# Antibody recognition of the immunity protein Imm6

The target was the immunity protein Imm6 from Clostridium.

Target sequence: MNTQDIIDFLEDNDISEIEELKSDDESIILKLYYDFDQDETSAARAYANEESDVEEDSDEWYRDWYLAYLYDIAKDTLEEILEEMNEEFNTSSLLKIIPDNASSSEYMKFAAIVCSEEYEEDLEEELNDYV

Starting antibody Fv, with heavy (HC) and light (LC) chains each numbered sequentially: VH: EVKLEESGGGLVQPGGSMKLSCAASGFTFPQGPTDWVRQSPEKGLEWVAEIKNIPGSQAIHYAESVKGRFTVSRDDSKSSVYLQMNSLRAEDTGIYYCSGRGYDYWGQGTLVTVSA VL: QVVLTQSPGIMSASPGEKVTITCSASSSVFIVYWFQQKPGTSPKLWIYSTSILQSGVPARFRGSGSGTSYSLTISRMEAEDAATYYCQQAFNLPVTFGGGTKLEIK

Predicted structure:
């Protein structure tokens, strides 16, 4: 597994701010940012307003509906990119959100572990040290 | 690695004006909030202003102590964020830092001294 | 505004000693950040999201807490850990910082 090939693949898929939290021959752990565009934030607002009974922009509206929708978009999109990466490089990966404050709802931070398919360690246990 | 660099500090008289710049090294200023934080021996670290959700001016917030005197702006074509400081007071003296992606990235700071 | 009170304001620790720095918030916050600053340099993000170490931060550091009570712990003090540490919240505007804890090596 070549770290630079993984980073180049992610950059080719519009993931431009990649930080290596851990890098060795067996596995790498990366910090990623998913930036929301206006279509995504508008959809999240529409979802929160249409599907919830709570007041728009309240703490519950924001936390349980608006951000939950954005989280699903970001996670699903990043996982699709990682799945394509895994097929190209014969790797396995796991993705977890890094918690952040409400003032950063314009983006979400994630940690990803990437390893060869033959790597036998518990990916979630290893990744949890970085989220 | 994204690096931020502040510039524009110096000595200024009370009541004067000064404009600080925050530029990203490399090509593109990172998305997300950009904050101005100042530091003095008397007050420690003090948040000054935040700009987020480009291009919305409604996403700009100021500390009460600077509201009406300071203006934050962003120019994506120059990969820069600015802090226009007017009606400066002695208590505005300090090292001014910009931070990006909220507080993930910090510049080295630029010194502003407001003294008669 | 949320007031962050750090304790102690200044302390000394011998090499190998466990160090705990606390940050108390006047009202509940979601997460805190910790910054390390050495003289003549800018603050550096040290621990984000309460407990996650920034890249390059030694594993002897740990962050923990919730609500109004947060802490930074060094399991075994080293000379390079001597610095001033600041906690910060940005959950509620205005963004506020703690007063800092100056950690010195004996």
């Amino acid at each position: 597994m070549n770290t630079q090939d993984i980073i180049d693949f992610l950059e080719d898929n519009d993931i431009s701010e990649i930080e290596e939290l851990k890098s060795d021959d067996e596995s790498i752990i990366l910090k990623l940012y998913y930036d929301f565009d206006q279509d995504e934030t508008s959809a999240a607002r529409a979802y929160a307003n249409e599907e919830s009974d709570v007041e728009e922009d309240s703490d519950e509206w924001y936390r349980d509906w608006y951000l939950a929708y954005l989280y699903d978009i970001a996670k699903d999109t990043l996982e699709e990119i990682l799945e394509e990466m895994n097929e190209e490089f014969n790797t396995s990966s796991l993705l977890k959100i890094i918690p952040d404050n409400a003032s950063s709802s314009e983006y979400m931070k994630f940690a990803a572990i990437v390893c060869s398919e033959e790597y036998e360690e518990d990916l979630e246990e290893e990744l949890n040290d970085y989220v | 690695e994204v690096k931020l660099e502040e510039s524009g500090g110096g000595l200024v008289q009370p009541g004067g004006s000064m404009k600080l710049s925050c530029a990203a090294s490399g090509f593109t200023f990172p998305q997300g909030p950009t904050d101005w934080v100042r530091q003095s021996p008397e007050k420690g670290l003090e948040w000054v202003a935040e700009i987020k959700n480009i291009p919305g001016s409604q996403a700009i917030h100021y500390a009460e102590s600077v509201k009406g005197r300071f203006t934050v702006s962003r120019d994506d074509s120059k990969s820069s964020v600015y802090l226009q400081m007017n009606s400066l007071r002695a208590e505005d003296t300090g090292i001014y830092y910009c931070s990006g992606r909220g507080y993930d990235y910090w510049g080295q700071g630029t010194l502003v001294t407001v003294s008669a | 505004q949320v007031v962050l009170t750090q304790s102690p304001g200044i302390m000394s620790a011998s090499p190998g000693e466990k160090v705990t720095i606390t940050c108390s918030a006047s009202s509940s916050v979601f997460i805190v950040y910790w910054f390390q600053q050495k003289p003549g340099t800018s603050p550096k993000l040290w621990i984000y999201s309460t407990s996650i170490l920034q890249s390059g931060v030694p594993a002897r550091f740990r962050g923990s807490g919730s609500g109004t009570s947060y802490s930074l712990t060094i399991s075994r003090m080293e000379a390079e850990d001597a610095a001033t540490y600041y906690c910060q919240q940005a959950f509620n505007l205005p963004v506020t910082f703690g007063g800092g804890t100056k950690l010195e090596i004996k």

All structures and effects on binding described here were predicted by computation, and none was measured.

## 1. HC Q31K and D104E

Pairing HC Q31K in CDR-H1 with D104E in CDR-H3 was predicted to strengthen binding greatly. HC K31 lay against target D35, as the glutamine had, but brought a complementary charge. The longer HC E104 kept the salt bridge to target K31 and the hydrogen bond to target Y33, though not the bridge to K109. HC I54 gained a backbone hydrogen bond to target E106. Neither mutation could be credited alone, and both entered the parent, the best design so far.

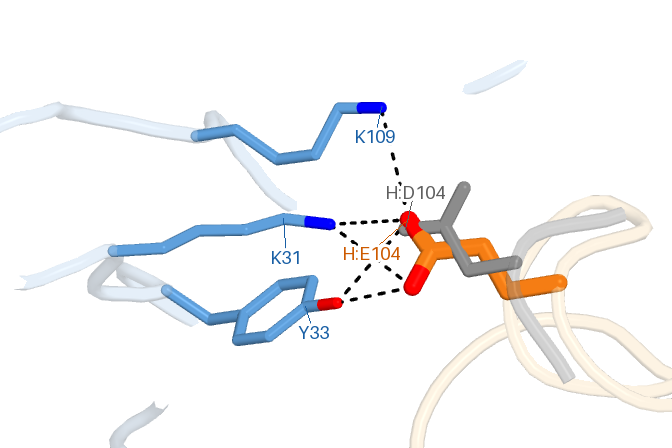
HC D104E beside target K31, Y33 and K109, with the old side chain gray, the new one orange and target residues blue. Dashes in these pictures mark polar contacts in a single prediction; the text goes by what most predictions agree on, which may be fewer bonds.

## 2. HC K31I and N53F, LC F30R and A90G

With HC K31I and N53F and LC F30R and A90G, the design came out far behind in the prediction. The antibody adopted a different pose. HC I31 left target D35, and HC F53 traded a backbone hydrogen bond to target E106 for contact with D59, Y62 and R63. LC R30 moved from target P99 and D100 to salt bridges with E17 and D35, while LC G90 lost the backbone bond to target S103. The new contacts apparently could not replace the old arrangement, and the parent was kept.

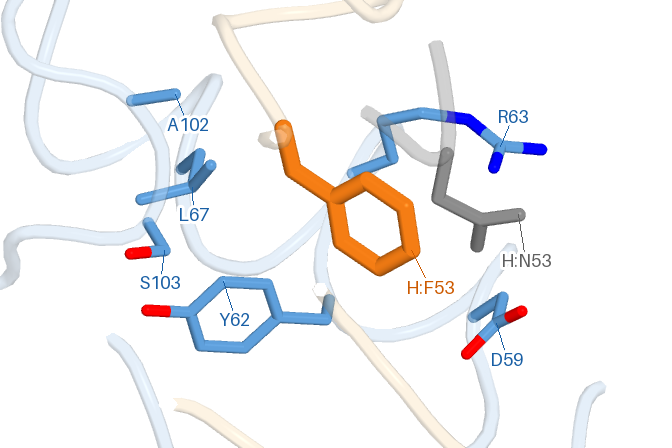
HC N53F near target D59, Y62 and R63, with the old binder laid onto the new pose.

## 3. HC N53Q, LC I31V, Y33N and Y48P

The combination of HC N53Q with LC I31V, Y33N and Y48P was predicted to weaken binding sharply. HC Q53 preserved the backbone bond to target E106, but the smaller light-chain residues gave up much of their grip as the pose shifted. LC V31 only grazed target N101, LC N33 lacked the tyrosine's hydrogen bonds to target D100 and K109, and framework LC P48 no longer reached target I98. These losses probably added up, and the parent stayed.

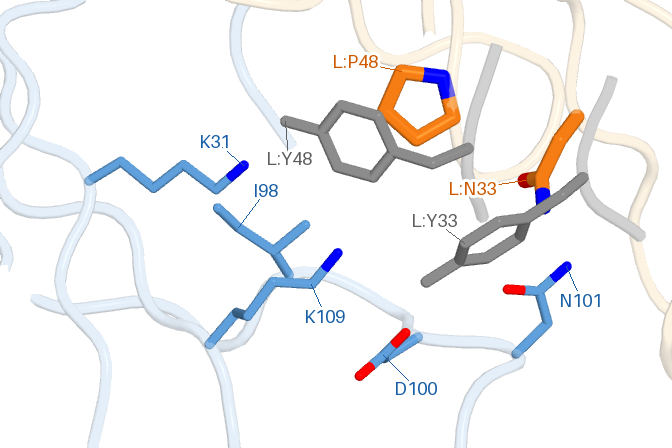
LC Y48P and Y33N with target K31, I98, D100, N101 and K109.

## 4. LC I31E

The single CDR-L1 mutation LC I31E came out far behind the parent in the prediction and was dropped. The isoleucine had rested against target D100 and N101. Glutamate still touched N101 and hydrogen-bonded to the backbone of target A102, but its carboxylate sat close to that of D100. Repulsion from this placement may have driven the accompanying shift in pose, which broke the bonds from HC N53 and I54 to target E106 and from LC Y33 to target K109.

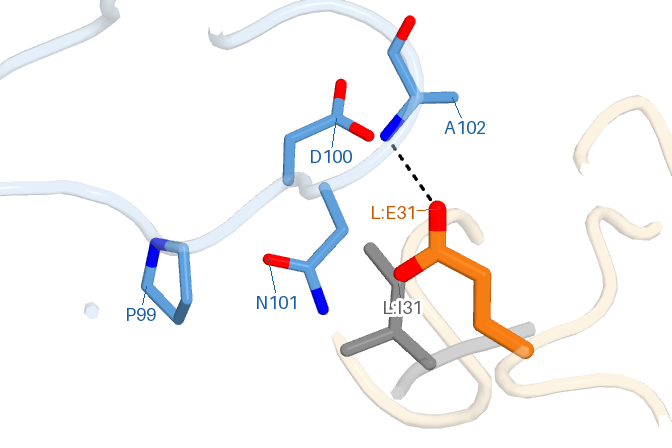
LC I31E beside target P99, D100, N101 and A102.

## 5. HC G56N

HC G56N, in CDR-H2, was predicted to strengthen binding. Neither glycine nor asparagine made a lasting contact with the target, so the contacts did not explain the gain. Replacing a flexible glycine might have steadied the loop. The mutation joined the parent.

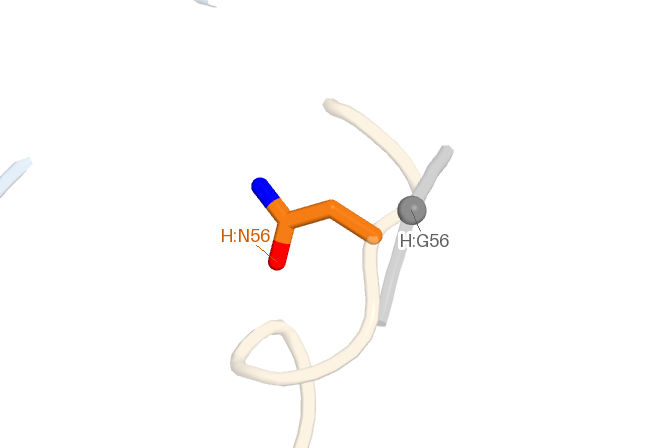
HC G56N, with no target residue close enough to be drawn.

## 6. HC N53S and LC N92Y

Together, HC N53S and LC N92Y left predicted binding about the same. In CDR-H2, serine retained the backbone bond to target E106 and added another hydrogen bond to it. In CDR-L3, tyrosine brushed target D59, which asparagine had not reached. Other gains, including a backbone bond from HC R101 to target Y107, may have been offset by LC F30 leaving target P99 and D100. The parent was unchanged.

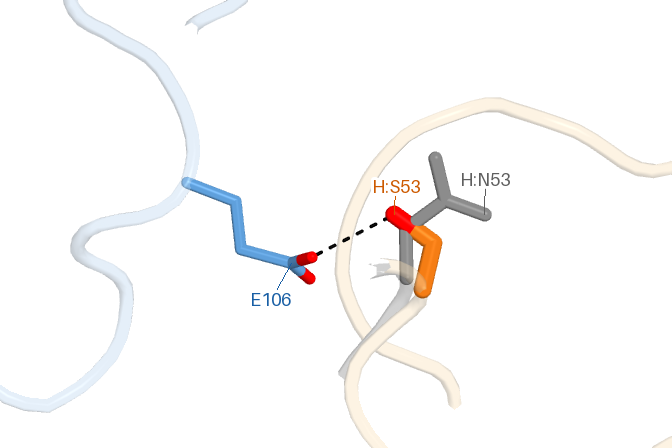
HC N53S beside target E106.

## 7. LC N92Y

On its own, LC N92Y came out level with the parent in the prediction. The ring settled against target D59, and neighbouring LC F91 lay against target N101 and A102. LC F30 again lost P99 and D100 of the target, suggesting an exchange of contacts with no net benefit. The mutation was set aside.

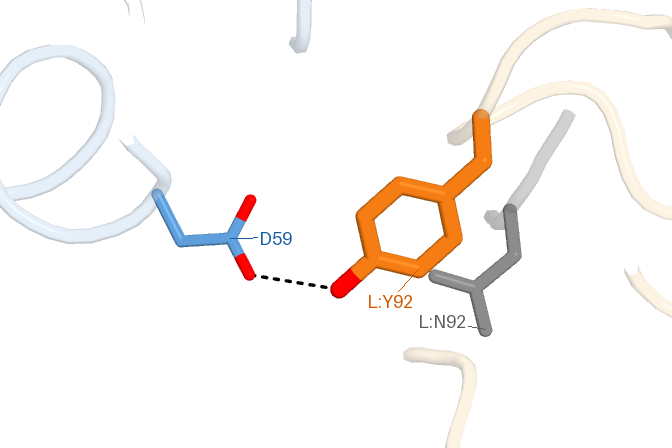
LC N92Y beside target D59.

## 8. HC N53S

HC N53S alone made no appreciable difference to predicted binding. The extra hydrogen bond to target E106 reappeared, as did the bond from HC R101 to target Y107. A surface hydrogen bond competes with water, which may explain why these additions brought so little. The parent remained in place.

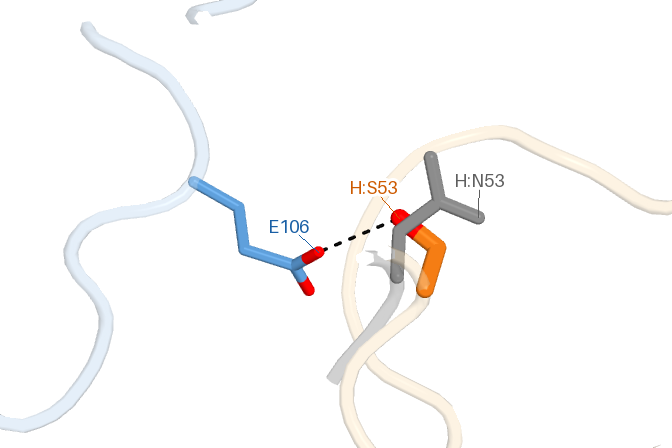
HC N53S with target E106.

## 9. HC N53S and P55A, LC F91W and N92Y

Combining HC N53S and P55A with LC F91W and N92Y put the design ahead in the prediction. LC F91 had only skimmed target N101, whereas the larger tryptophan spanned target R63, N101 and A102 and made a backbone hydrogen bond to N101. LC Y92 now hydrogen-bonded to target D59, and LC F30 moved from target P99 and D100 to R63. HC S53 held target E106, while HC A55, like the proline, scarcely met target Q38.

Because N53S and N92Y had been neutral together, the broader tryptophan surface was a plausible source of the gain, although P55A or cooperation among the mutations could not be excluded. All four entered the parent.

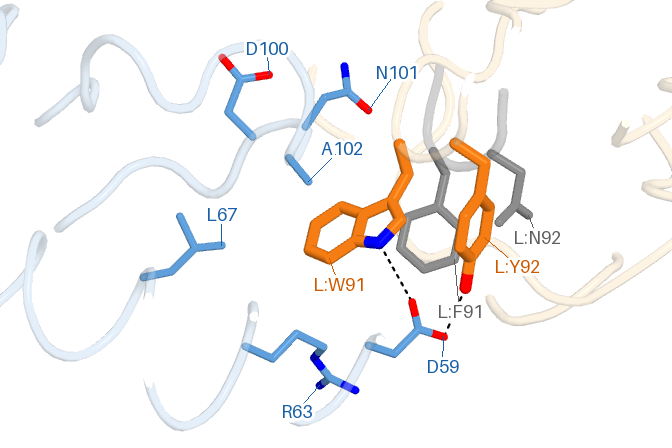
LC F91W and N92Y with target D59, R63, N101 and A102.

## 10. HC Q58L and Y103F, LC I31D and I52Y

A design carrying HC Q58L and Y103F with LC I31D and I52Y was predicted to bind about as well as the parent, and did not replace it. Neither heavy-chain position engaged the target. LC D31 exchanged contact with target P99, D100 and N101 for a hydrogen bond to N101, and LC Y52 kept target V131 but swapped Y130 for P99. The pose shifted, and new HC A55 contacts with target F36, T41 and E106 may have compensated for losses. Unlike glutamate in design 4, the shorter aspartate was tolerated at LC 31, at least in this combination.

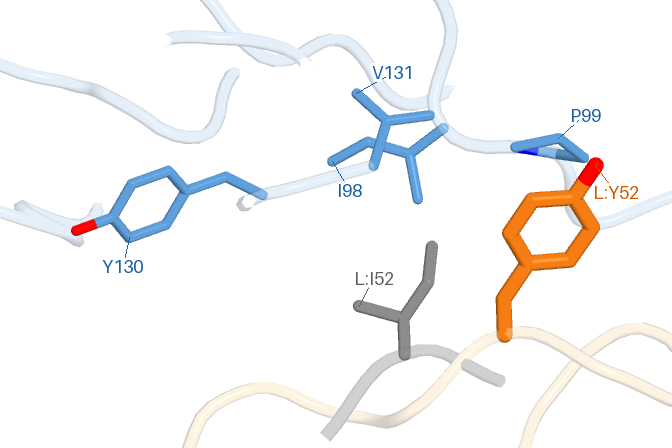
LC I52Y with target I98, P99, Y130 and V131.

## 11. HC K31H and G32L, LC Y33N and A90H

HC K31H and G32L, made with LC Y33N and A90H, were predicted to weaken binding severely. In a shifted pose, HC H31 stayed against target D35 but bonded to the backbone of F36 in place of E17, and HC L32 found no steady partner. LC H90 touched target A102, giving up the alanine's contact with N101 and backbone bond to S103. As in design 3, LC N33 lost the bonds to target D100 and K109. This recurrence suggested that the tyrosine mattered, though it was never changed alone. The parent was retained.

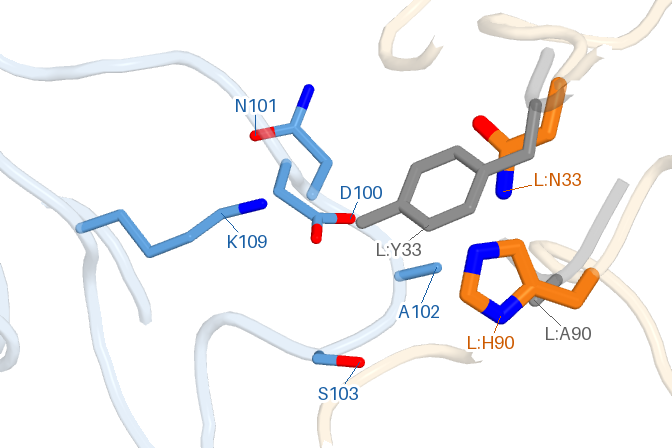
LC A90H and Y33N with target D100, N101, A102, S103 and K109.

## 12. LC I52Y and S55H

The CDR-L2 pair LC I52Y and S55H came out behind in the prediction and was discarded. LC Y52 lay against target P99, abandoning both Y130 and V131. LC H55 touched target L21 but lost the serine's hydrogen bond to E19. I52Y had been tolerated in design 10, where V131 was still held, so the cost could have come from S55H or from the fuller loss of contact with the target's C-terminus.

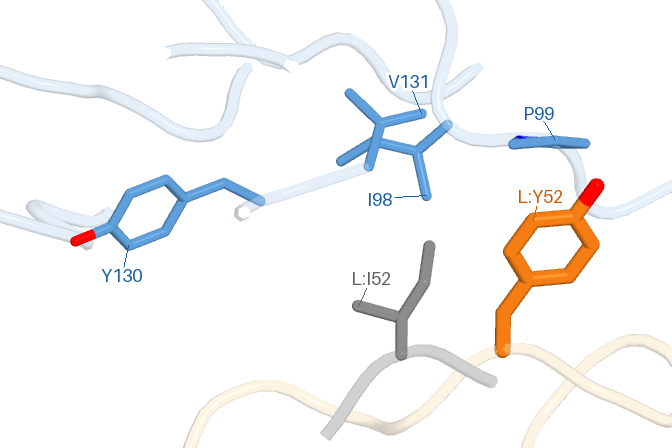
LC I52Y near target I98, P99, Y130 and V131.

## 13. HC E104V

A large weakening of binding was predicted for HC E104V. In the parent, this glutamate bridged target K31 and K109, and both touched and hydrogen-bonded to target Y33. Valine offers neither a charge nor a polar side chain, and the mutant could not be placed reliably on the target. The carboxylate therefore appeared to be an anchor, and it was kept.

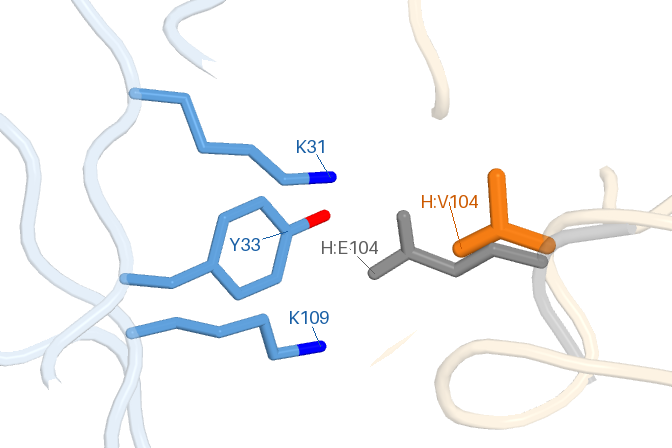
HC E104V with target K31, Y33 and K109, the variant laid onto the earlier design's pose.

## 14. HC R101Y and LC F30D

With HC R101Y and LC F30D, the design fell far behind in the prediction. In CDR-H3, tyrosine preserved the contacts with target Y107 and hydrogen-bonded to E17, but lost the arginine's salt bridges to target E17 and D35 and its contact with Y33. LC D30 lost the phenylalanine's hold on target D59 and R63. Either mutation could have been costly, and neither was adopted.

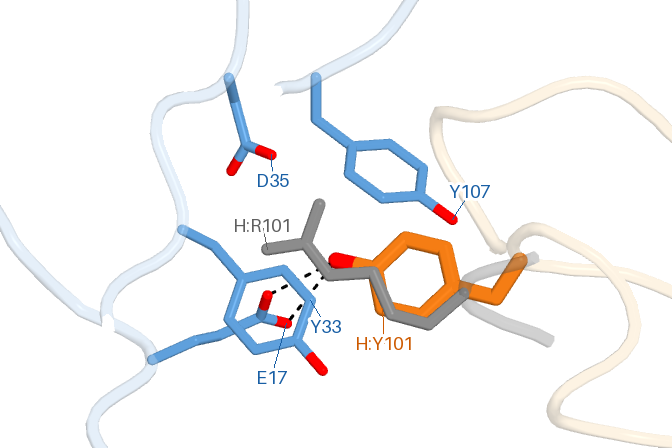
HC R101Y with target E17, Y33, D35 and Y107.

## The final design

Design 9 was the best overall, with a confidently modelled interface and far stronger predicted binding than the start. It carried HC Q31K, N53S, P55A, G56N and D104E, and LC F91W and N92Y.

Final sequence: VH: EVKLEESGGGLVQPGGSMKLSCAASGFTFPKGPTDWVRQSPEKGLEWVAEIKSIANSQAIHYAESVKGRFTVSRDDSKSSVYLQMNSLRAEDTGIYYCSGRGYEYWGQGTLVTVSA VL: QVVLTQSPGIMSASPGEKVTITCSASSSVFIVYWFQQKPGTSPKLWIYSTSILQSGVPARFRGSGSGTSYSLTISRMEAEDAATYYCQQAWYLPVTFGGGTKLEIK

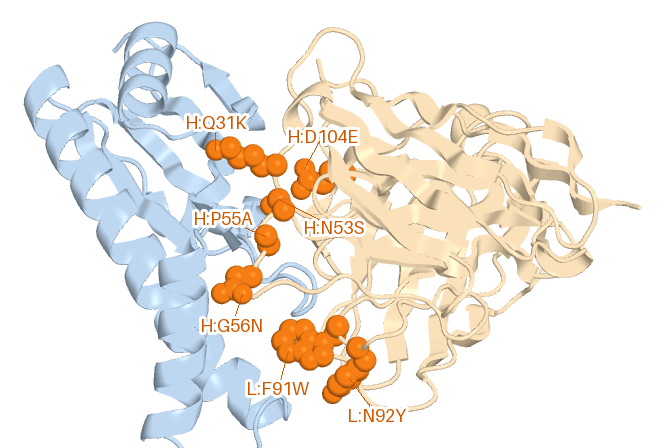
The final complex, with the target pale blue, the binder pale orange and side chains that differ from the start shown as orange spheres.

## What Imm6 wants from a binder

The predictions favored complementary charges across the target's strands. The best-supported requirement was an acid at HC 104, facing target K31 and K109. Beside it, the favored designs had arginine at HC 101 for target E17 and D35, and lysine at HC 31 near D35. Either serine or asparagine at HC 53 served target E106.

Along the target loop from I98 to S103, the predictions favored tyrosines at LC 33 and 48, isoleucine at LC 31 and a small alanine at LC 90. Aromatic residues at LC 30, 91 and 92 extended the interface to target D59 and R63, while LC I52 covered target Y130 and V131 and LC S55 bonded to E19. Most of these preferences rested on combined mutations. Asparagine at HC 56 helped without a direct contact.

The predictions argued most clearly against valine at HC 104 and glutamate at LC 31, and more tentatively against removing the HC 101 charge or shortening the light-chain tyrosines. New contacts alone did not ensure better predicted binding, especially when established ones were lost.